# Designing a minibinder for a Sphingomonas NTF2 family protein

This site on a nuclear transport factor 2 (NTF2) family protein from Sphingomonas mixes nonpolar surface with charged side chains. A binder has to cover the target's Phe46, Ile51, Pro54 and Val61 while accommodating nearby Asp50, Glu57 and Arg64. All structures and binding outcomes here are computational predictions, not measurements.

Target sequence: MITGLIWAASAAAQTEPVAVATAFLKALTDGDVVAIRALRTPDAVFGAGDIAGPMAEAETVLLRLSQRKCSVGKPVLSSELVDSTMLGLDSVKTGDGRWVEAIMSCLADKGGTKNTPVRVAVVRGKIAAFGF

Starting minibinder: MTHDDILQLIKDFGVEVSTEKRKGSVLFRARAEAPNGWLMPLDFTVPDDDVDEVVTTLREFVRESKTKGMLLAELGFFMMELRDRKQ

Co-folded model of the target and the binder:
């Protein structure tokens, strides 16, 4: 019984944090704004360097990122839980979600590859945050 | 081109912005309210040598952005890229 429940939750894993983050990172590298919108909550946030704000305001930035010919290494589940007060999200309780981490590898302007750690917050099968 | 051109472009878009002069650069502090009520902050420094590139790029962002938040997101990402280029 318990094994079956664990297996069913894992096997059904469109809500699995790693699977959701993988779909989001693929949509990001493909420049698929429709998929990004479908995967995220309406109040999802983004962060990059000194800027943070609603992901809906950053679609142009995400498209510019997609044009850098990036690939994404295997996303892995972080031990860090999502802290809703840190994200400023009313719809998310602390502990409701998980961070998923990956390395995004993009071509640099001077040639060569720039490897950047990225983080995706997944809450109840939806993207709540993307940061790099 | 001058730092005042940068300031005026941001102000003309309707974004609240102030400046602080520094040795060889100017710090800009911009704030914009996004549609969900979030106050988006962007603090960035423009060295004297980068002014022409920032003005040219910002004119493009002003022309193409539909909201104040989009303008700040574009500008913030560009300033991050510019800083990375110099490392």
């Amino acid at each position: 019984m318990i094994t079956g429940l664990i297996w069913a939750a894992s096997a059904a894993a469109q809500t699995e944090p790693v699977a959701v983050a993988t779909a989001f990172l693929k949509a990001l590298t493909d420049g698929d704004v429709v998929a990004i919108r479908a995967l995220r909550t309406p109040d999802a946030v983004f962060g990059a360097g000194d800027i943070a704000g609603p992901m809906a305001e950053a679609e142009t930035v995400l498209l510019r990122l997609s044009q850098r010919k990036c690939s994404v290494g295997k996303p892995v589940l972080s031990s860090e839980l999502v802290d809703s007060t840190m994200l400023g999200l009313d719809s998310v309780k602390t502990g409701d979600g998980r961070w998923v981490e990956a390395i995004m590898s993009c071509l640099a302007d001077k040639g060569g590859t720039k490897n950047t750690p990225v983080r995706v917050a997944v809450v109840r099968g939806k993207i709540a945050a993307f940061g790099f | 081109m001058t730092h005042d051109d940068i300031l005026q472009l941001i102000k003309d878009f309707g974004v609240e912005v102030s400046t602080e002069k520094r040795k060889g650069s100017v710090l800009f502090r911009a704030r914009a309210e996004a549609p969900n009520g979030w106050l988006m902050p962007l603090d960035f420094t423009v060295p004297d040598d980068d002014v022409d590139e920032v003005v040219t790029t910002l004119r493009e962002f002003v022309r193409e952005s539909k909201t104040k938040g989009m303008l700040l997101a574009e500008l913030g990402f560009f300033m991050m890229e510019l800083r990375d280029r110099k490392q």

The binder meets the site mainly through its third strand and third helix. Each mutant is compared with the parent, the best design so far, and replacements carry forward only where stated. Replaced residues always belong to the binder.

## The strand and helix faces

The first mutant combines p.Asp43Arg and p.Glu74Tyr. Asp43, on the strand, grazes target Asp50, while Glu74, on the helix, touches target Thr60 and forms a salt bridge with Arg64. It ranks far worse. No reliable binding mode emerges, so neither replacement can be singled out.

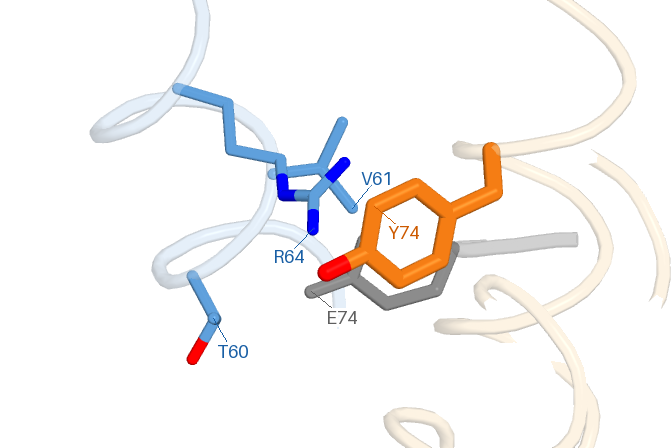
Replacement p.Glu74Tyr near target Thr60, Val61 and Arg64, with the old side chain gray, the new one orange and target residues blue. Throughout, dashed lines are the polar contacts of just the one model drawn; the discussion ignores those that don't recur across predictions.

Next come p.Pro41Lys and p.Arg85Glu. Strand residue Pro41 skims target Asp50, Ile51 and Ala52, and Arg85, at the helix end, brushes target Lys110. This pair also ranks far worse. The binder cannot be placed with confidence, a result such light contacts do not explain.

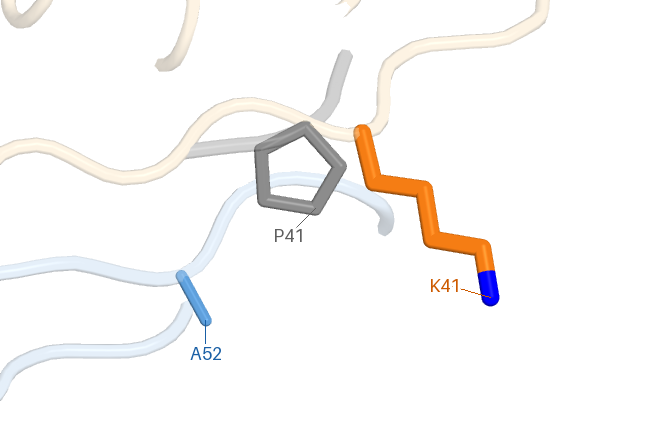
Replacement p.Pro41Lys beside target Ala52, overlaid on the parent's pose.

In p.Ala73Phe, the residue replaced is a helix alanine lying against target Phe46 and Ala58. The mutant ranks far better and becomes the parent. Phe73 keeps both partners and adds target Ile51, Ala52, Gly53 and Glu57, while binder Glu74, Phe77 and Met80 gain contacts too. The ring probably fills a largely nonpolar hollow that a methyl group leaves empty.

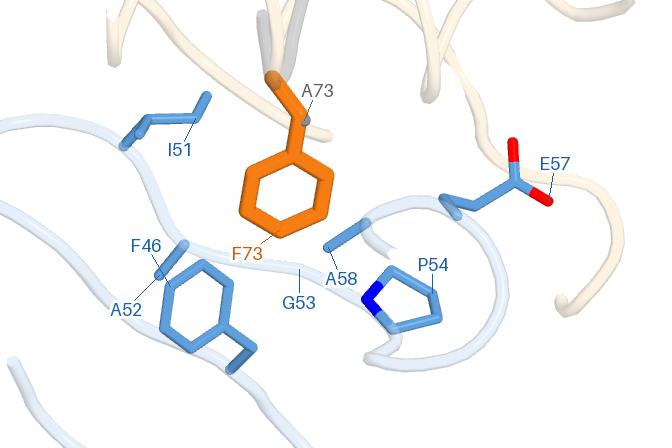
Replacement p.Ala73Phe among target Phe46, Ile51, Ala52, Gly53, Pro54, Glu57 and Ala58.

## The third helix and its preceding loop

Replacements p.Thr67Phe and p.Glu74Asp arrive together. Loop residue Thr67 hydrogen-bonds to target Glu57, and Glu74 now touches target Thr60 and Val61 besides pairing with Arg64. The ranking is far worse. Phe67 cannot supply the side-chain hydrogen bond, and the shorter Asp74 keeps the salt bridge but loses the packing. Either loss could be responsible.

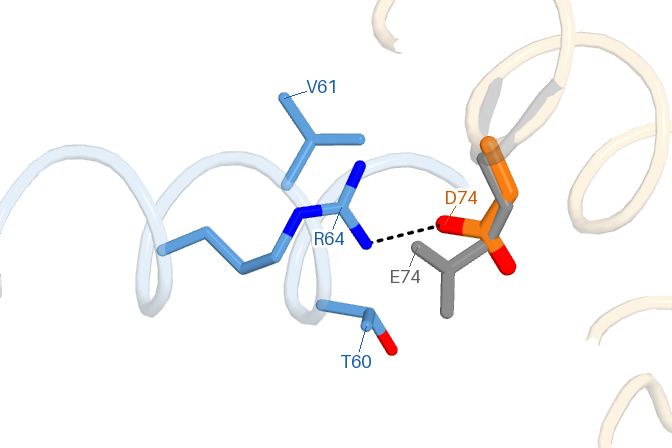
Replacement p.Glu74Asp near target Thr60, Val61 and Arg64.

Further along the helix are p.Phe77Leu and p.Glu81Ile. Phe77 rests against target Ala48, Val61, Leu65, Arg68 and Phe132, and Glu81 forms a salt bridge with target Arg68. Together they rank far worse. Leu77 reaches only target Phe46, Ala48 and Val61, and Ile81 merely grazes Arg68. Reduced nonpolar coverage and the missing charge pair are both plausible causes.

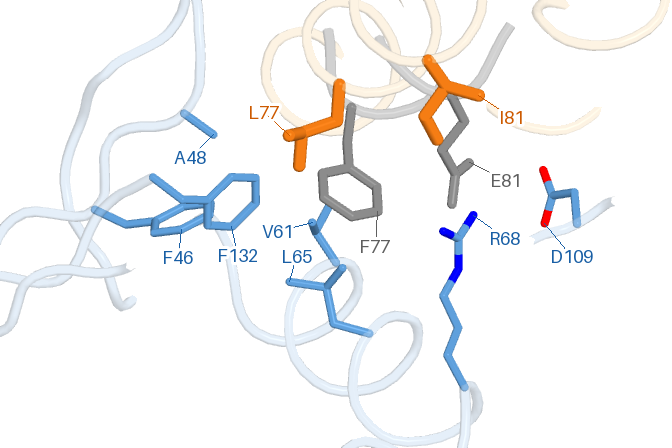
Replacements p.Phe77Leu and p.Glu81Ile with target Phe46, Ala48, Val61, Leu65, Arg68, Asp109 and Phe132.

The single replacement p.Glu81Pro alters that same partner of target Arg68. It too ranks far worse. Pro81 has no lasting target contact, and binder Asp84 loses its salt bridge with target Lys114. Proline lacks the backbone NH that a helix needs, so distortion may add to the loss of charge.

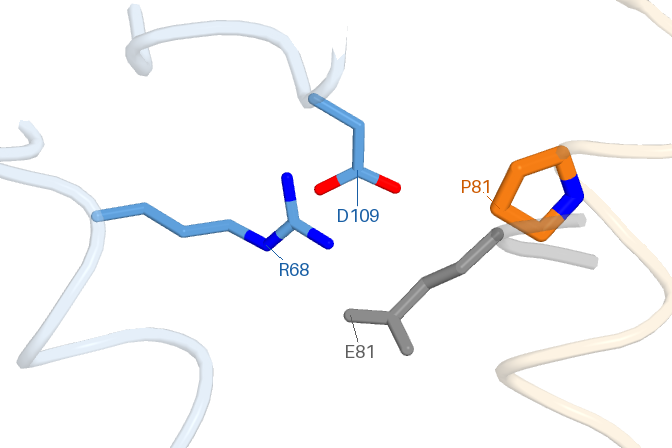
Replacement p.Glu81Pro near target Arg68 and Asp109.

Near the start of the helix, p.Met70Gln changes a residue with a backbone hydrogen bond to target Glu57. The ranking stays about level. Gln70 keeps that bond and adds one to target Thr60. The extra bond may bring little because it replaces bonds to water.

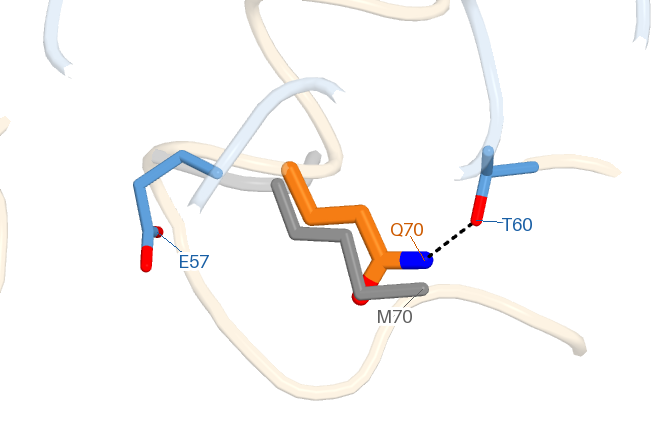
Replacement p.Met70Gln beside target Glu57 and Thr60.

Another mutant joins p.Lys66Glu with p.Phe73Ala. Loop residue Lys66 has no persistent partner, whereas Phe73 contacts the target from Phe46 to Ala58. This one ranks far worse. Glu66 likewise stays clear of the target, and Ala73 touches only Ala58. Given the earlier gain from phenylalanine alone, the emptied hollow is the likelier cause.

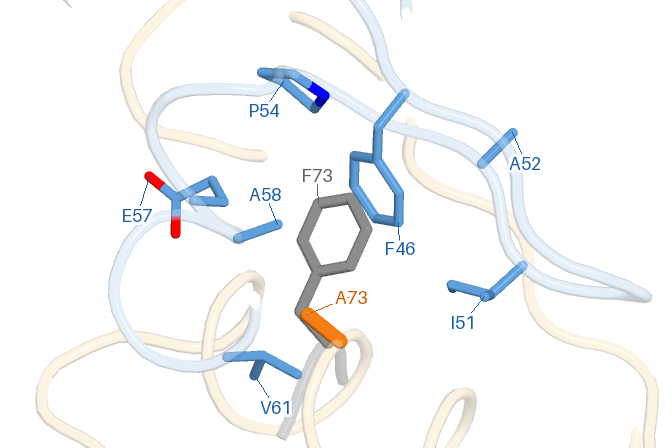
Replacement p.Phe73Ala among target Phe46, Ile51, Ala52, Pro54, Glu57, Ala58 and Val61.

With p.Glu74Trp, the glutamate that meets target Thr60, Val61 and Arg64 changes on its own. The result ranks far worse. Trp74 hydrogen-bonds to target Thr60 and leans on it and Arg64, but loses Val61 and the salt bridge. Binder Glu81 switches from target Arg68 to Arg64. The bulky indole may disturb how the helix sits.

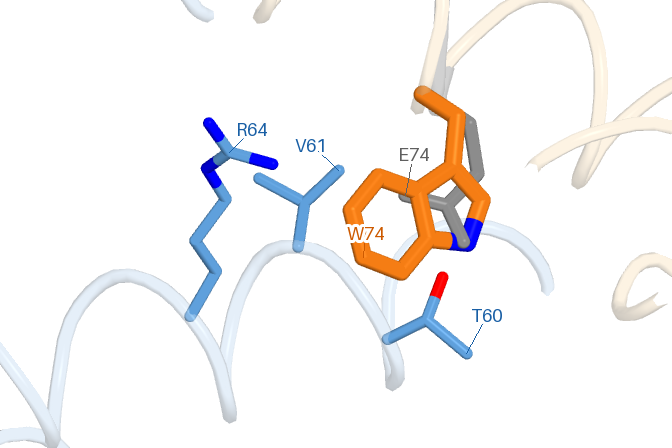
Replacement p.Glu74Trp near target Thr60, Val61 and Arg64.

## The third strand and its preceding loop

Replacements p.Asn36Leu and p.Asp43Glu affect two light contacts, loop residue Asn36 with target Pro54 and strand residue Asp43 with target Asp50. The mutant ranks far worse. Its placement on the target is uncertain, and the contacts offer no explanation.

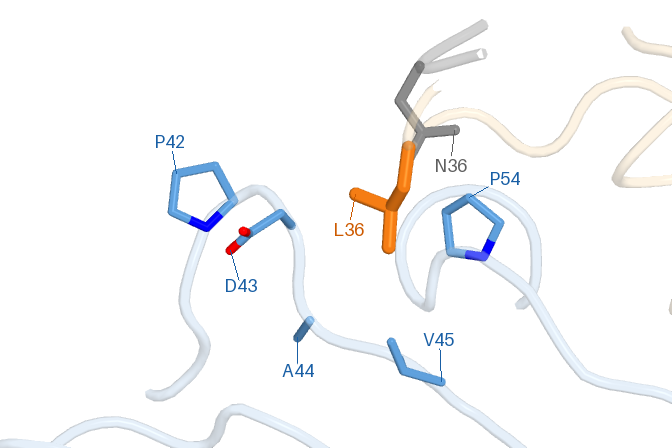
Replacement p.Asn36Leu, overlaid on the parent's pose, near target Pro42, Asp43, Ala44, Val45 and Pro54.

On the strand, p.Trp38Tyr is paired with p.Pro41Gln. Trp38 covers target Val45, Gly53 and Pro54, while Pro41 skims target Asp50 and Ile51. The pair ranks better, and both replacements enter the parent. Tyr38 keeps the old partners and adds target Ala52, Gln41 remains peripheral, and binder Leu42 now meets target Asp50. The smaller ring may fit more closely, or removing proline may regularize the strand, but no mutant separates the two.

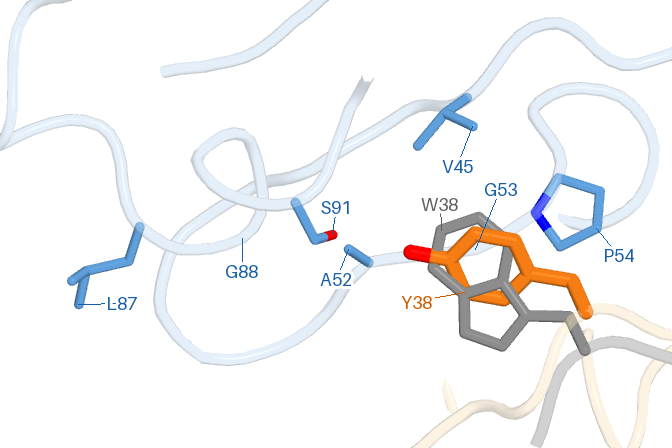
Replacement p.Trp38Tyr with target Val45, Ala52, Gly53, Pro54, Leu87, Gly88 and Ser91.

## The center and rim of the site

Replacement p.Phe73Trp enlarges the ring that touches target Phe46, Ile51, Ala52, Gly53, Glu57, Ala58 and Val61. It ranks far worse. Trp73 retains all these partners and hydrogen-bonds to the backbone of target Pro54, although binder Asn36 loses contact with that proline. The contacts hardly explain so large a drop, but the indole may overfill the hollow.

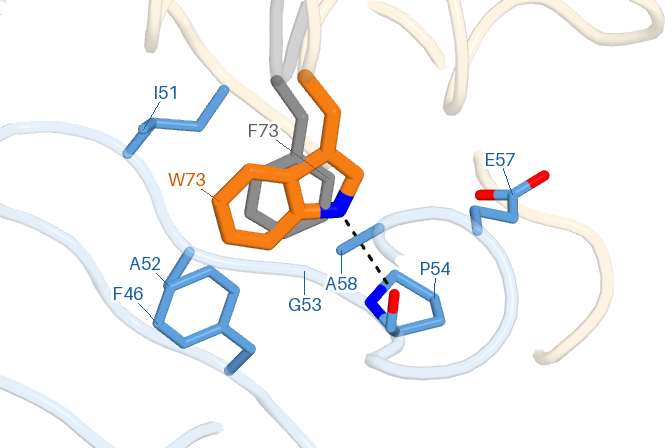
Replacement p.Phe73Trp among target Phe46, Ile51, Ala52, Gly53, Pro54, Glu57 and Ala58.

At the rim, p.Pro35Arg changes a loop residue resting on target Glu57. The mutant ranks about the same. Arg35 touches target Pro54, Ala56 and Glu57, with a backbone hydrogen bond to the last, while binder Asn36 and Leu42 each lose a contact. Gains and losses may cancel.

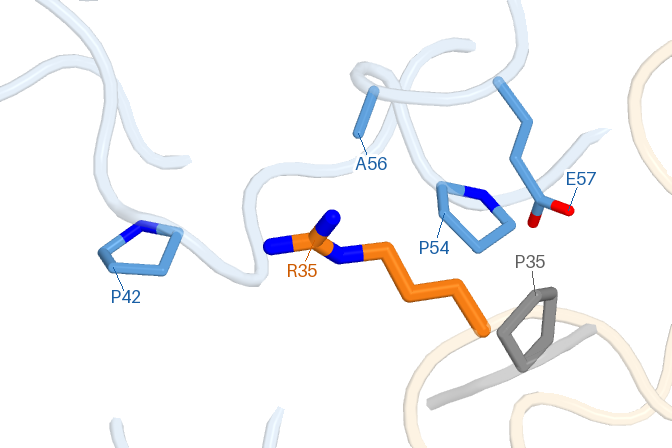
Replacement p.Pro35Arg near target Pro42, Pro54, Ala56 and Glu57.

Replacement p.Glu74Gln neutralizes the side chain that contacts target Val61 and pairs with Arg64. Its rank is essentially unchanged. Gln74 only brushes target Thr60, Val61 and Arg64, so the salt bridge appears dispensable. Since the mutants with aspartate, tyrosine or tryptophan here all fare poorly, size and shape may matter more than charge.

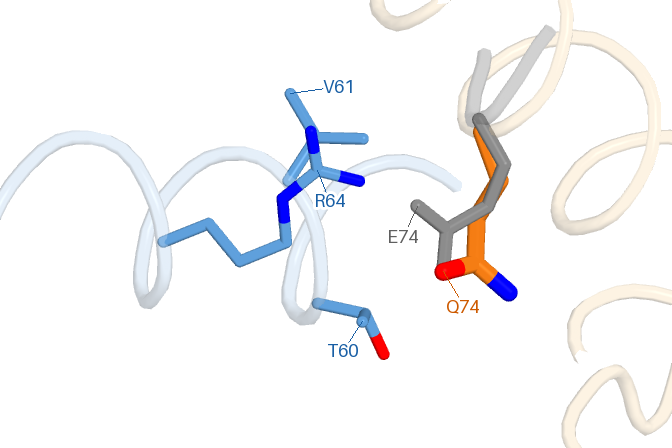
Replacement p.Glu74Gln near target Thr60, Val61 and Arg64.

Back on the strand, p.Gln41Arg alters a residue in slight contact with target Asp50 and Ile51. It ranks neither better nor worse. Arg41 is just as peripheral. Positive charge seems acceptable here, which casts suspicion on p.Arg85Glu in the earlier Lys41 mutant without isolating it.

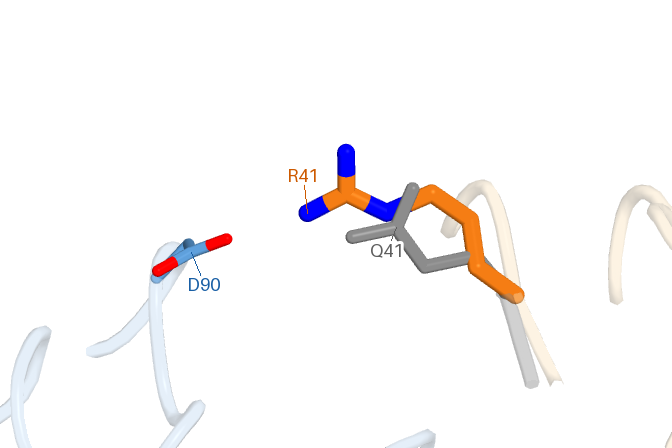
Replacement p.Gln41Arg near target Asp90.

In p.Phe77Met, the ring replaced now lies against target Phe46, Ala48, Val61 and Phe132. Mutant and parent rank about equally. Met77 preserves all these contacts, including the one with Phe132 that leucine misses. Nonpolar reach probably counts for more than aromaticity.

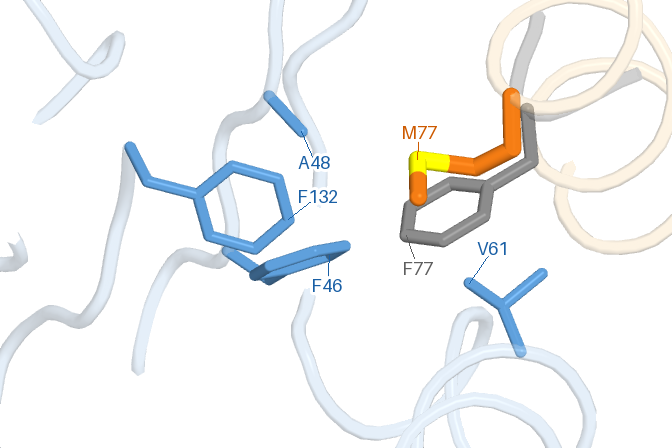
Replacement p.Phe77Met among target Phe46, Ala48, Val61 and Phe132.

## What this target wants

The best design carries p.Trp38Tyr, p.Pro41Gln and p.Ala73Phe. It ranks far better than the start, with a confidently predicted interface.

Final sequence: MTHDDILQLIKDFGVEVSTEKRKGSVLFRARAEAPNGYLMQLDFTVPDDDVDEVVTTLREFVRESKTKGMLLFELGFFMMELRDRKQ

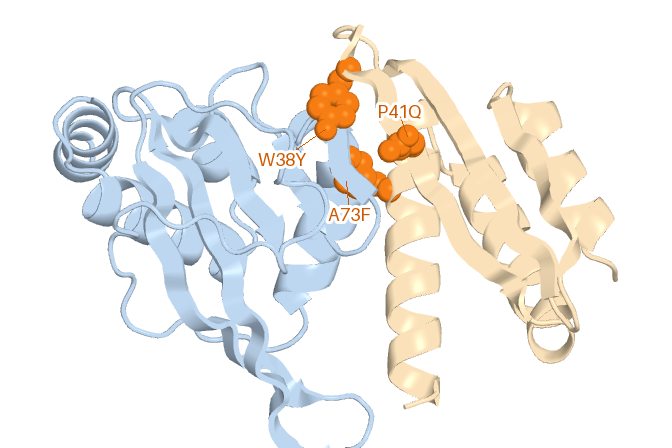
The final complex, with the target pale blue, the binder pale orange and side chains that differ from the start as orange spheres.

Above all, the predictions favor phenylalanine at binder position 73, between target Phe46, Ile51 and Ala58, where alanine appears too small and tryptophan too large. Position 77 suits phenylalanine or methionine, reaching to target Phe132, and position 74 suits glutamate or glutamine. On the strand, they favor Tyr38 together with Gln41 or Arg41, while Met40 and Leu42 cover target Ile51.

Around this core, the final model retains polar links from binder Thr67, Arg83 and Asp84 to target Glu57, Asp50 and Lys114, respectively, though none is tested alone. Binder positions 35 and 70 tolerate the polar replacements tried, without gain.

The predictions argue against large aromatics at binder position 74 and proline at 81. They also suggest caution at binder positions 36, 43 and 85, where contacts can look minor but paired changes leave no reliable complex. On this target, a well-sized nonpolar side chain is predicted to offer more than an extra hydrogen bond.